Minibinder design against a putative bacterial transcriptional regulator

The target is a putative transcriptional regulator from bacteria, or possibly one domain of it.

Target sequence: MTTYQEADRWHAIADGTRRSILERLAAAGPCAVGELARGLPVSRPAVSQHLKVLKSAGLVCDRAEGTRRVYHLDPRGIQAMRDELDRFWARALTDFKQTVEQSMKEDR

Starting binder sequence: SELVELQVFFFRADAQIVKENVETANRKELEQMLRNLERTAKNVEKAIKASDISKKEARRIRKKVSKTYKELKARILEALS

Predicted starting complex, target first:
């Protein structure tokens, strides 16, 4: 059982390369490091380091396939991020409504 | 629009999770995957409506999301049957 922190997940996706890795896994499914590196403008060692950060944040899992490590999305981390975004979206709409209502009062 | 792109990512991620797990998931997991897929599809639509993306881009995204959602919902329902 792995416990994930909200801040760690959001910091993990702050980097453009890590977002690209996640998008590739979402679009094409499980990939090995070399396969990811060929599709990105970064070195294989850089991709490997990014995957370690994503795995530590609970956004990807890996498994051994022979001599290769294959990475895929972690459903639990993706669900946690989605739930966090949904809460943020609901709060942002509430804050926007409050701002509009306050602006209307001030225009008087 | 950054919010549209983020919601499209979550929909694609949920879709890929269905593809990877639908054949081995238990009933509770299948039901959760369907709820997640439906929720993120709806969230993409909400994001589009709140955005200033072009009609052409909105149409492209809607078409792709609708096609994927229908296909994967059918696979989940078959696995539940």
């Amino acid at each position: 059982m792995t416990t994930y922190q909200e801040a760690d997940r959001w910091h993990a996706i702050a980097d453009g390369t890590r977002r690209s890795i996640l998008e590739r896994l979402a679009a094409a499914g499980p990939c090995a490091v070399g396969e990811l590196a060929r599709g990105l403008p970064v070195s294989r060692p850089a991709v490997s380091q990014h995957l370690k950060v994503l795995k530590s944040a609970g956004l990807v899992c890996d498994r051994a396939e022979g001599t290769r490590r294959v990475y895929h999305l972690d459903p639990r981390g993706i669900q946690a991020m989605r739930d966090e975004l949904d809460r943020f979206w609901a709060r942002a709409l509430t804050d926007f409504k409050q701002t509009v209502e306050q602006s209307m009062k001030e225009d008087r | 629009s950054e919010l549209v792109e983020l919601q499209v990512f979550f929909f694609r991620a949920d879709a890929q999770i269905v593809k990877e797990n639908v054949e081995t998931a238990n009933r509770k997991e299948l039901e959760q995957m369907l709820r997640n897929l439906e929720r993120t599809a709806k969230n993409v639509e909400k994001a589009i409506k709140a955005s200033d993306i072009s009609k052409k881009e909105a149409r492209r995204i809607r078409k792709k999301v609708s096609k994927t959602y229908k296909e994967l919902k059918a696979r989940i329902l078959e696995a539940l049957s």

All structures and binding changes described here are computational predictions, not experimental observations.

The first variant, L3Y+Q7V+E20D, ranks worse than the starting design. In the binder's first helix, Y3 keeps the leucine's contact with target W89 and also reaches L85, which position 7 only grazes with either side chain. The shorter D20 lets go of target P30, and binder I17 loses target I78. These losses may outweigh the gains, which include a salt bridge from binder R12 to target E23.

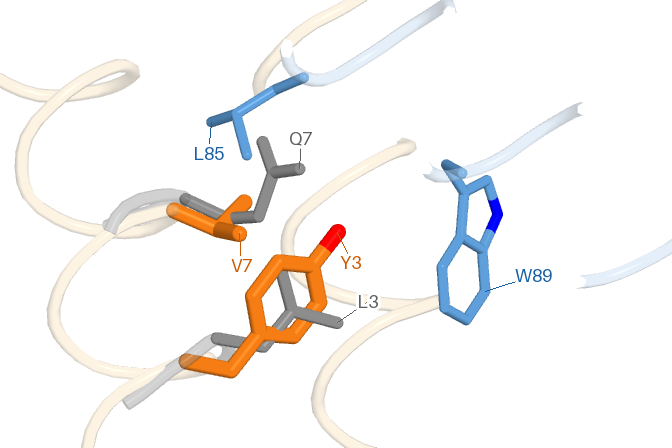
L3Y and Q7V near target L85 and W89, with the old binder laid onto the new pose, old side chains in gray, new ones in orange and target residues in blue. Throughout, dashed lines are the polar contacts of just the one model drawn; the discussion ignores those that don't recur across predictions.

F10P+N36R+R39Q is predicted to weaken binding greatly, and no reliable complex emerges. Binder F10 had rested against target I78, M81, R82 and L85, while in the second helix N36 hydrogen-bonded to target R82 and R39 paired with D86. Proline tends to disrupt helices, and R36 could repel target R82, but the three effects cannot be separated.

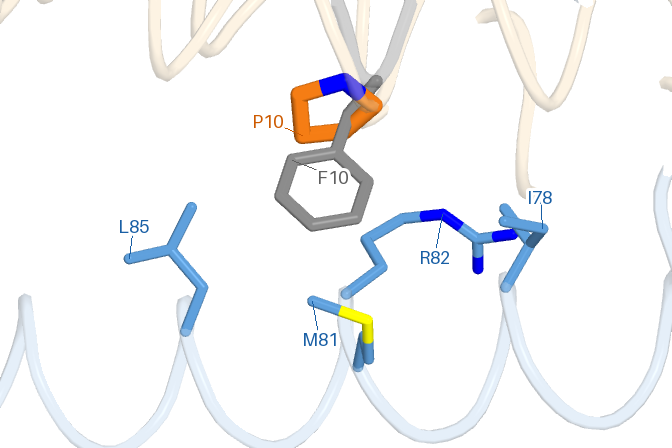
F10P near target I78, M81, R82 and L85, overlaid on the earlier pose.

L3A+D14N+N36L also ranks far worse, with its placement on the target uncertain. Alanine shortens the side chain that lay against target W89. The other mutations remove the charge behind binder D14's salt bridge to target R82 and the amide with which N36 hydrogen-bonded to it, plausibly leaving that arginine short of polar partners.

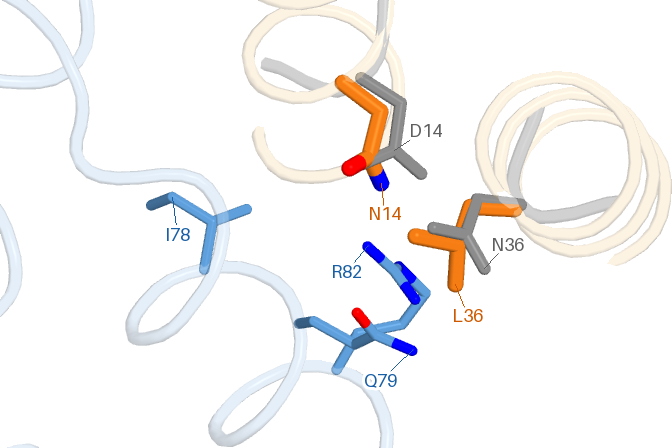
N36L and D14N near target I78, Q79 and R82, overlaid on the earlier pose.

With I17M alone, predicted affinity is much lower. The isoleucine sat against target P75 and I78, and the variant has no dependable binding pose. A compact, branched side chain may fit this nonpolar spot better than a long, flexible methionine.

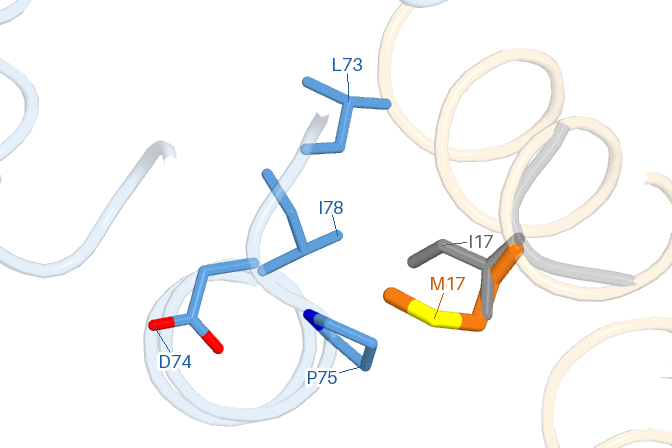
I17M near target L73, D74, P75 and I78, overlaid on the earlier pose.

E20F is predicted to be strongly deleterious. The glutamate lay against P30 in a target loop. Although aromatic rings often stack well on proline, this variant cannot be placed with confidence, so the ring may be too bulky here or a polar group may be preferred.

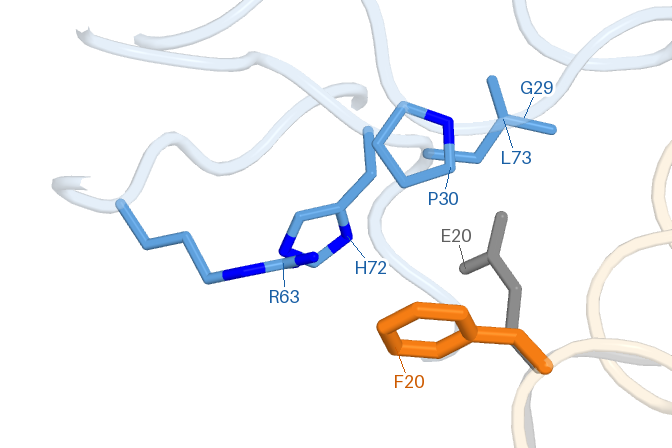
E20F near target G29, P30, H72 and L73.

E20V ranks worse. Valine still touches target P30, and binder K46 gains a contact with target W89, so the contacts do not explain the decline. Touching the proline is apparently not all that the glutamate contributes.

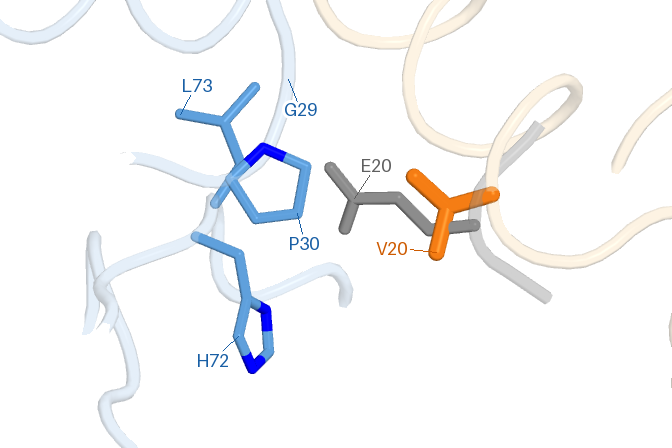
E20V near target G29, P30, H72 and L73.

Q16R is predicted to boost binding. The glutamine rested on target A26 and G29. Arginine keeps those contacts, extends to A28 and L73, and hydrogen-bonds to the backbone of A26 and A27. These lie at the end of a target helix, where free carbonyl oxygens suit a positively charged donor, which probably accounts for the gain. This variant becomes the best design so far.

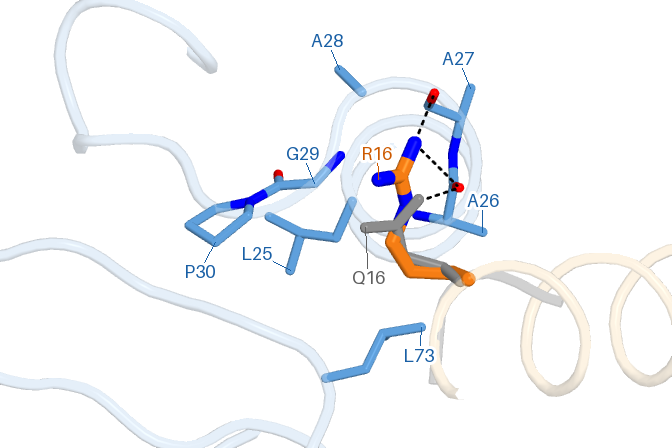
Q16R near target A26, A27, A28, G29 and L73.

Adding F10L+R39K+L72I gives a much higher predicted affinity. Binder L10 covers less than the phenylalanine did, keeping target M81 and L85 but giving up I78 and R82. In the Q16R design, binder R39 sat close to the like-charged target R82, whereas K39 lies along R82 and forms a salt bridge with D86. Position 72, in the third helix, has no lasting target contact before or after. Elsewhere, binder K46 gains target W89 and R16 loses A28. Better charge pairing and an easier fit at position 10 are both plausible causes, but no mutation is isolated. All three are carried forward with Q16R as the best design so far.

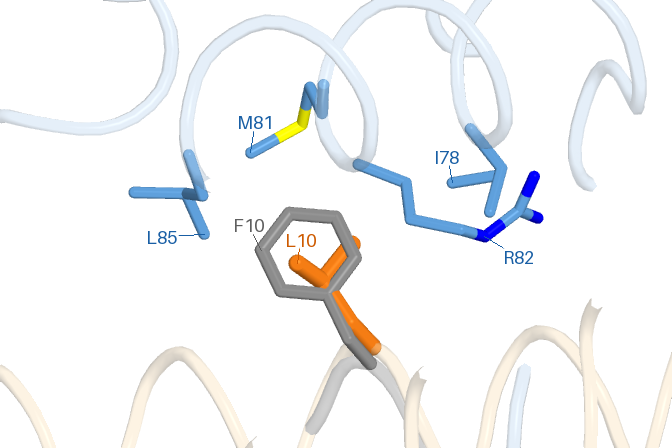
F10L near target I78, M81, R82 and L85.

I17M+N36Q+A47V is predicted to diminish binding. Binder M17 keeps target P75 but trades I78 for L73, and Q36 touches target R82 without the asparagine's hydrogen bond. V47 makes fuller contact with target W89, and binder E5 pairs with target R19, but binder R16, E20 and T40 lose target L73, P30 and R82, respectively. The decline fits the earlier result for I17M, though the lost hydrogen bond may contribute.

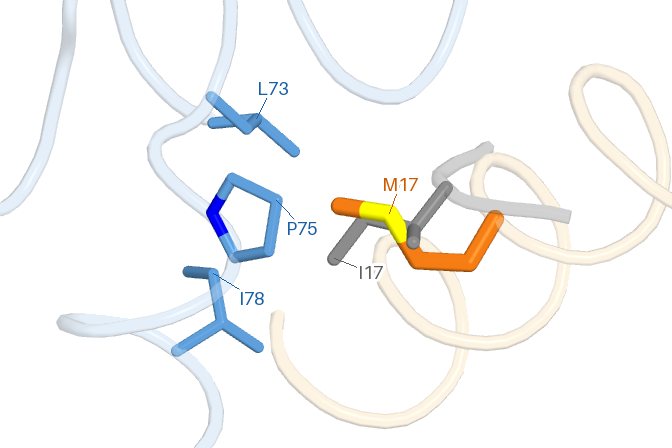
I17M near target L73, P75 and I78.

F9Y+E20M+T40E ranks far worse and yields no trustworthy pose. Binder F9 lay against target L22, E23 and I78, a largely nonpolar patch that may not accommodate a hydroxyl. The variant also replaces binder E20 at target P30, already a sensitive position, and puts a longer, charged residue where T40 met target R82. Any of these could be responsible.

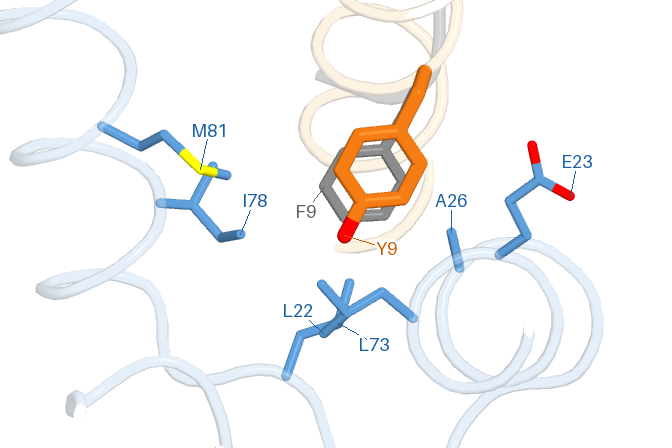
F9Y near target L22, E23, A26, L73, I78 and M81.

For E2A+D14S+I17K, predicted affinity falls sharply and the binding pose is unresolved. Binder E2 only brushed target R19, so the other mutations are likelier causes. Serine cannot replace D14's salt bridge to target R82, and lysine brings a charge to the nonpolar target P75 and I78.

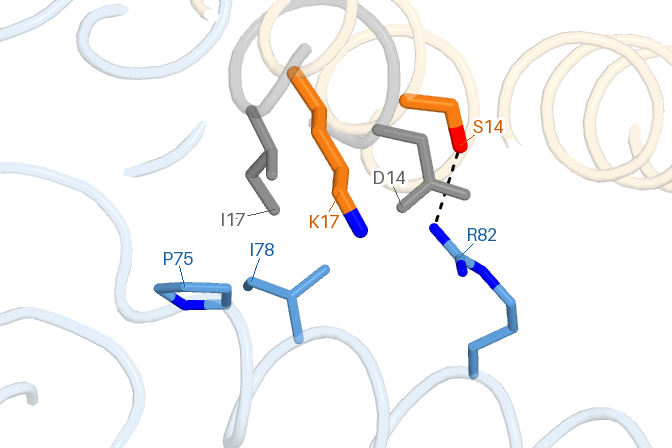
D14S and I17K near target P75, I78 and R82.

Q7F+R16S+N43H is predicted to be highly deleterious. Binder F7 now lies against target L85 and W89, and H43 keeps the hydrogen bond to target D86 while adding W89. S16, however, retains only target A26, losing the backbone hydrogen bonds and the contacts with G29 and L73. Given the earlier gain from Q16R, this loss probably outweighs the extra aromatic packing.

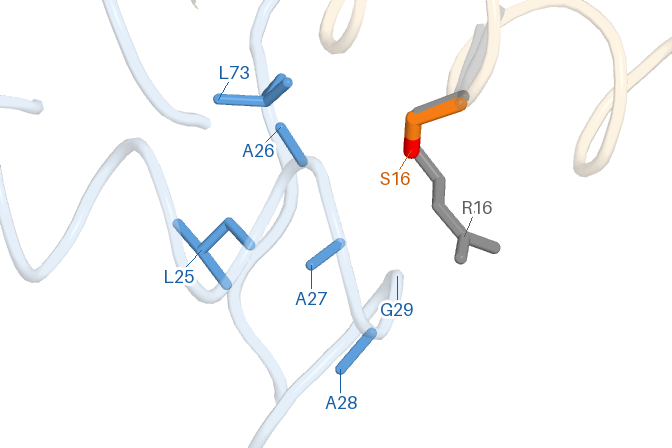
R16S near target A26, A27, G29 and L73.

Q7V+Q32H+N36Y ranks much worse. Binder Y36 still touches target R82, but its hydrogen bond goes to Q79 instead. Positions 7 and 32 had only marginal contacts and gain nothing, while binder L10 loses target L85. The bulky tyrosine may disturb the fit around R82, though it is not tested alone.

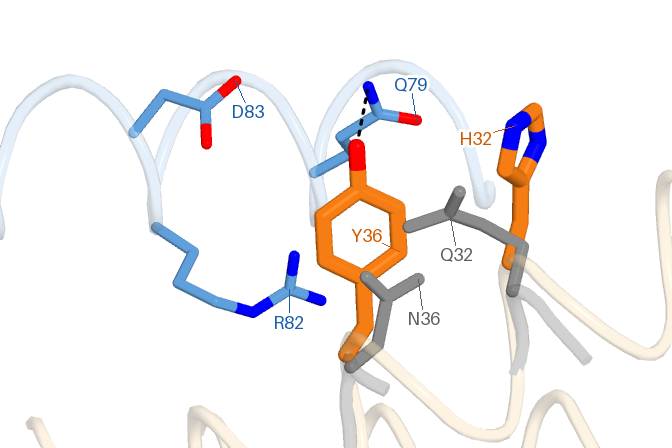
N36Y and Q32H near target Q79, R82 and D83.

L3R is predicted to be neutral. The leucine touched target F88 and W89, and arginine keeps only W89, perhaps through its long aliphatic stem. Binder F9 and L10 gain target M81 and R82, respectively, while binder L6 loses target W10 and K46 loses W89. These shifts appear to balance, and the best design so far keeps L3.

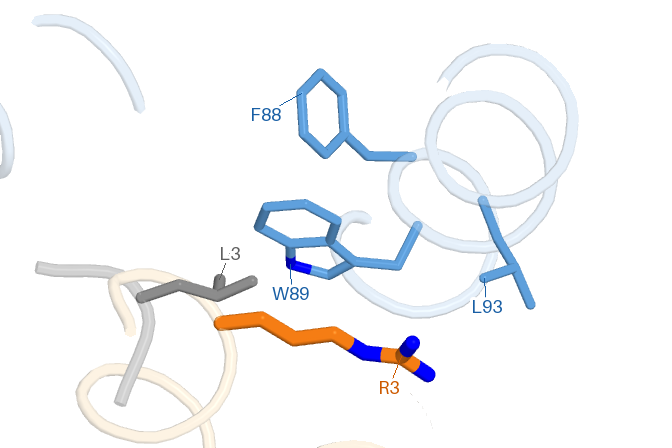
L3R near target F88, W89 and L93.

E2Y+F9A+K46F is predicted to weaken binding substantially. Binder A9 stays against target E23, with a backbone hydrogen bond, but no longer reaches L22 or I78. Y2 settles against target R19, F46 meets W89 as the lysine did, and binder E5 pairs with target R19. Binder L6 and E20 lose target W10 and P30. Removing the ring at position 9 probably leaves a gap that the new contacts cannot offset.

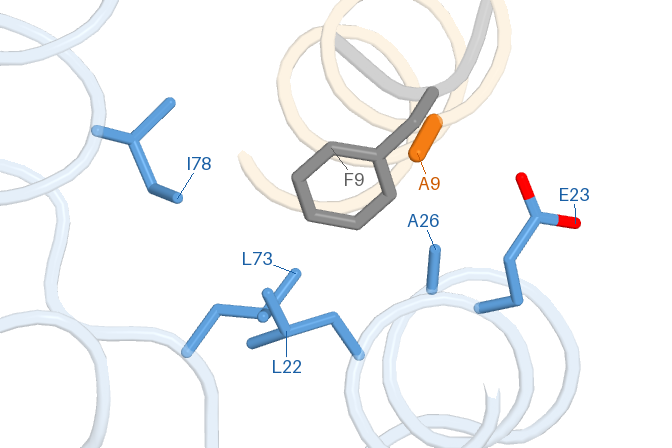
F9A near target L22, E23, A26, L73 and I78.

L3I+I17R+T40D ranks worse, and the binder adopts a different pose. Its I3 lies on target E23 and A26, rather than F88 and W89. R17 leaves target P75 and I78 for A14, close to the like-charged R19, and D40 leaves target R82 to pair with R19. New charges at positions 17 and 40 may disfavor the original arrangement.

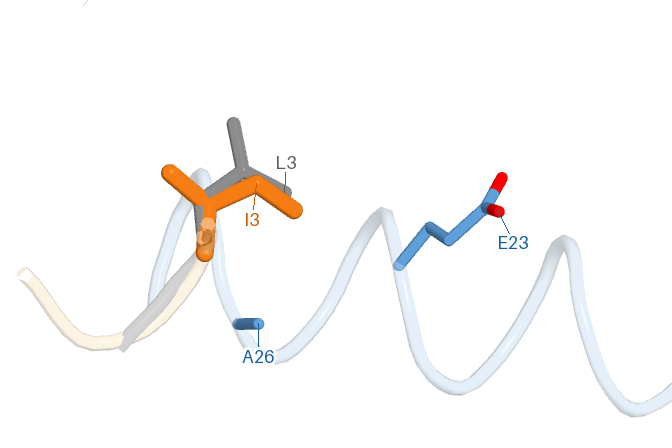
L3I near target E23 and A26, with the old binder laid onto the new pose.

E2S leaves predicted affinity essentially unchanged and is not carried forward. The glutamate made only glancing contact with target R19 and serine makes no persistent contact, suggesting that this position contributes little.

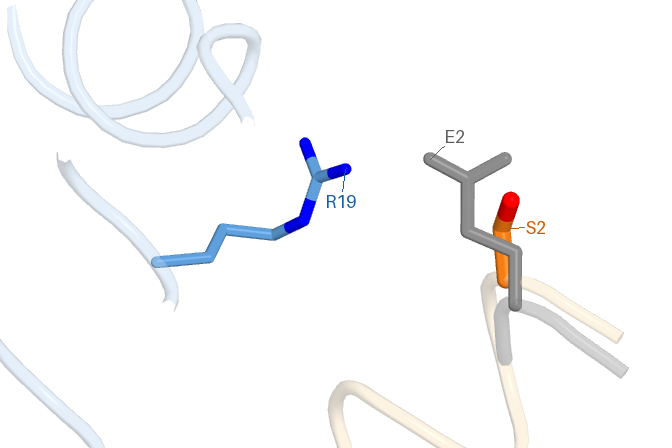
E2S near target R19.

With R16Y+N36G+A50K, predicted affinity is far lower. The pose shifts, and binder Y16 lies on target W89 and A92, away from the backbone that arginine held. G36 and K50 lose their predecessors' contacts with target R82 and W89. Binder F9 gains target M81, but E20 loses P30 and K39 loses its salt bridge to D86. Several anchors go at once, so no single mutation can be blamed.

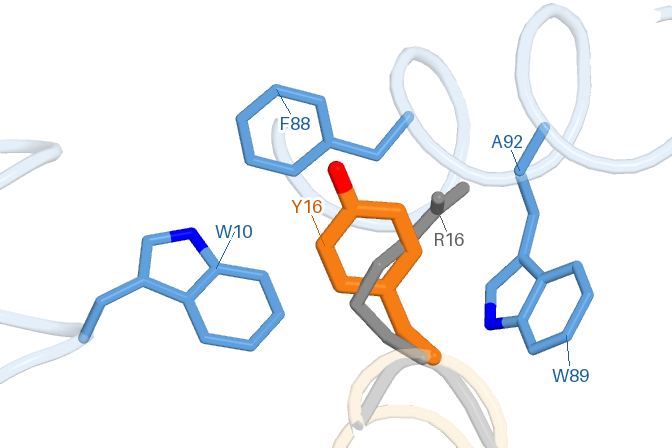
R16Y near target W10, F88, W89 and A92, with the old binder laid onto the new pose.

N36D is predicted to diminish binding. Aspartate might be expected to pair with target R82, yet it makes no stable target contact, giving up the asparagine's hydrogen bond and packing. Binder E20 also loses target P30. Since binder D14 already pairs with R82, a neutral amide may suit this spot better than a second acid.

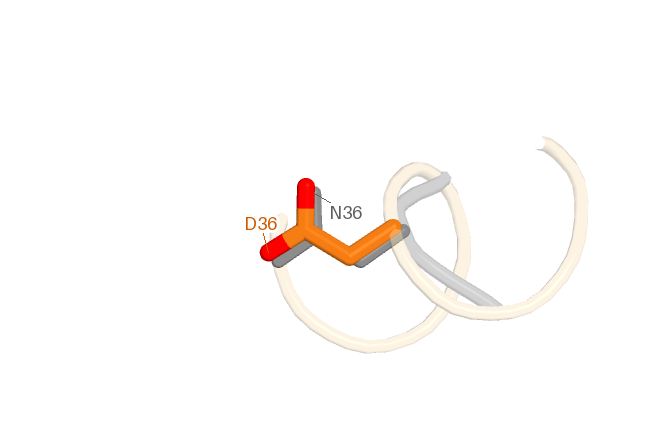
N36D, with the old binder laid onto the new pose.

The best design overall is F10L+Q16R+R39K+L72I, which ranks far better than the start and has a confidently predicted interface.

Final binder sequence: SELVELQVFLFRADARIVKENVETANRKELEQMLRNLEKTAKNVEKAIKASDISKKEARRIRKKVSKTYKEIKARILEALS

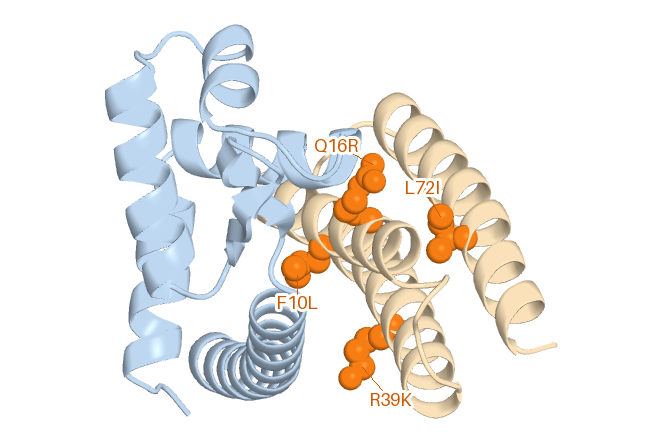
The final complex, with the target in pale blue, the binder in pale orange and the side chains that differ from the start as orange spheres.

Against this target, the predictions favor a binder whose first helix presents well-fitted nonpolar side chains. Binder L6 meets target W10, I13 and L85, F9 meets L22, E23 and I78, L10 meets M81 and L85, and A13 and I17 cover I78, with I17 also on P75. Phenylalanine at 9 and leucine at 10 are favored, though only tested in combinations, and isoleucine is preferred to methionine at 17. Binder L3, K46 and A50 surround target W89, where added bulk never comes with a better ranking.

The favored polar contacts are specific. Arginine at binder position 16, donating hydrogen bonds to the backbone of target A26 and A27, is the only improvement traced to a single mutation. Glutamate is preferred at 20, beside target P30. Target R82 is best served by binder D14's negative charge, N36's neutral amide and the small T40, and target D86 by binder K39 and N43.

The predictions argue against phenylalanine or valine at binder position 20, methionine at 17 and aspartate at 36. With less certainty, because the mutations come in groups, they also disfavor proline at 10, alanine at 9, a positive charge at 17, an acid at 40, and losing D14 or R16. Positions 2 and 3 tolerate serine and arginine, respectively, with no predicted gain.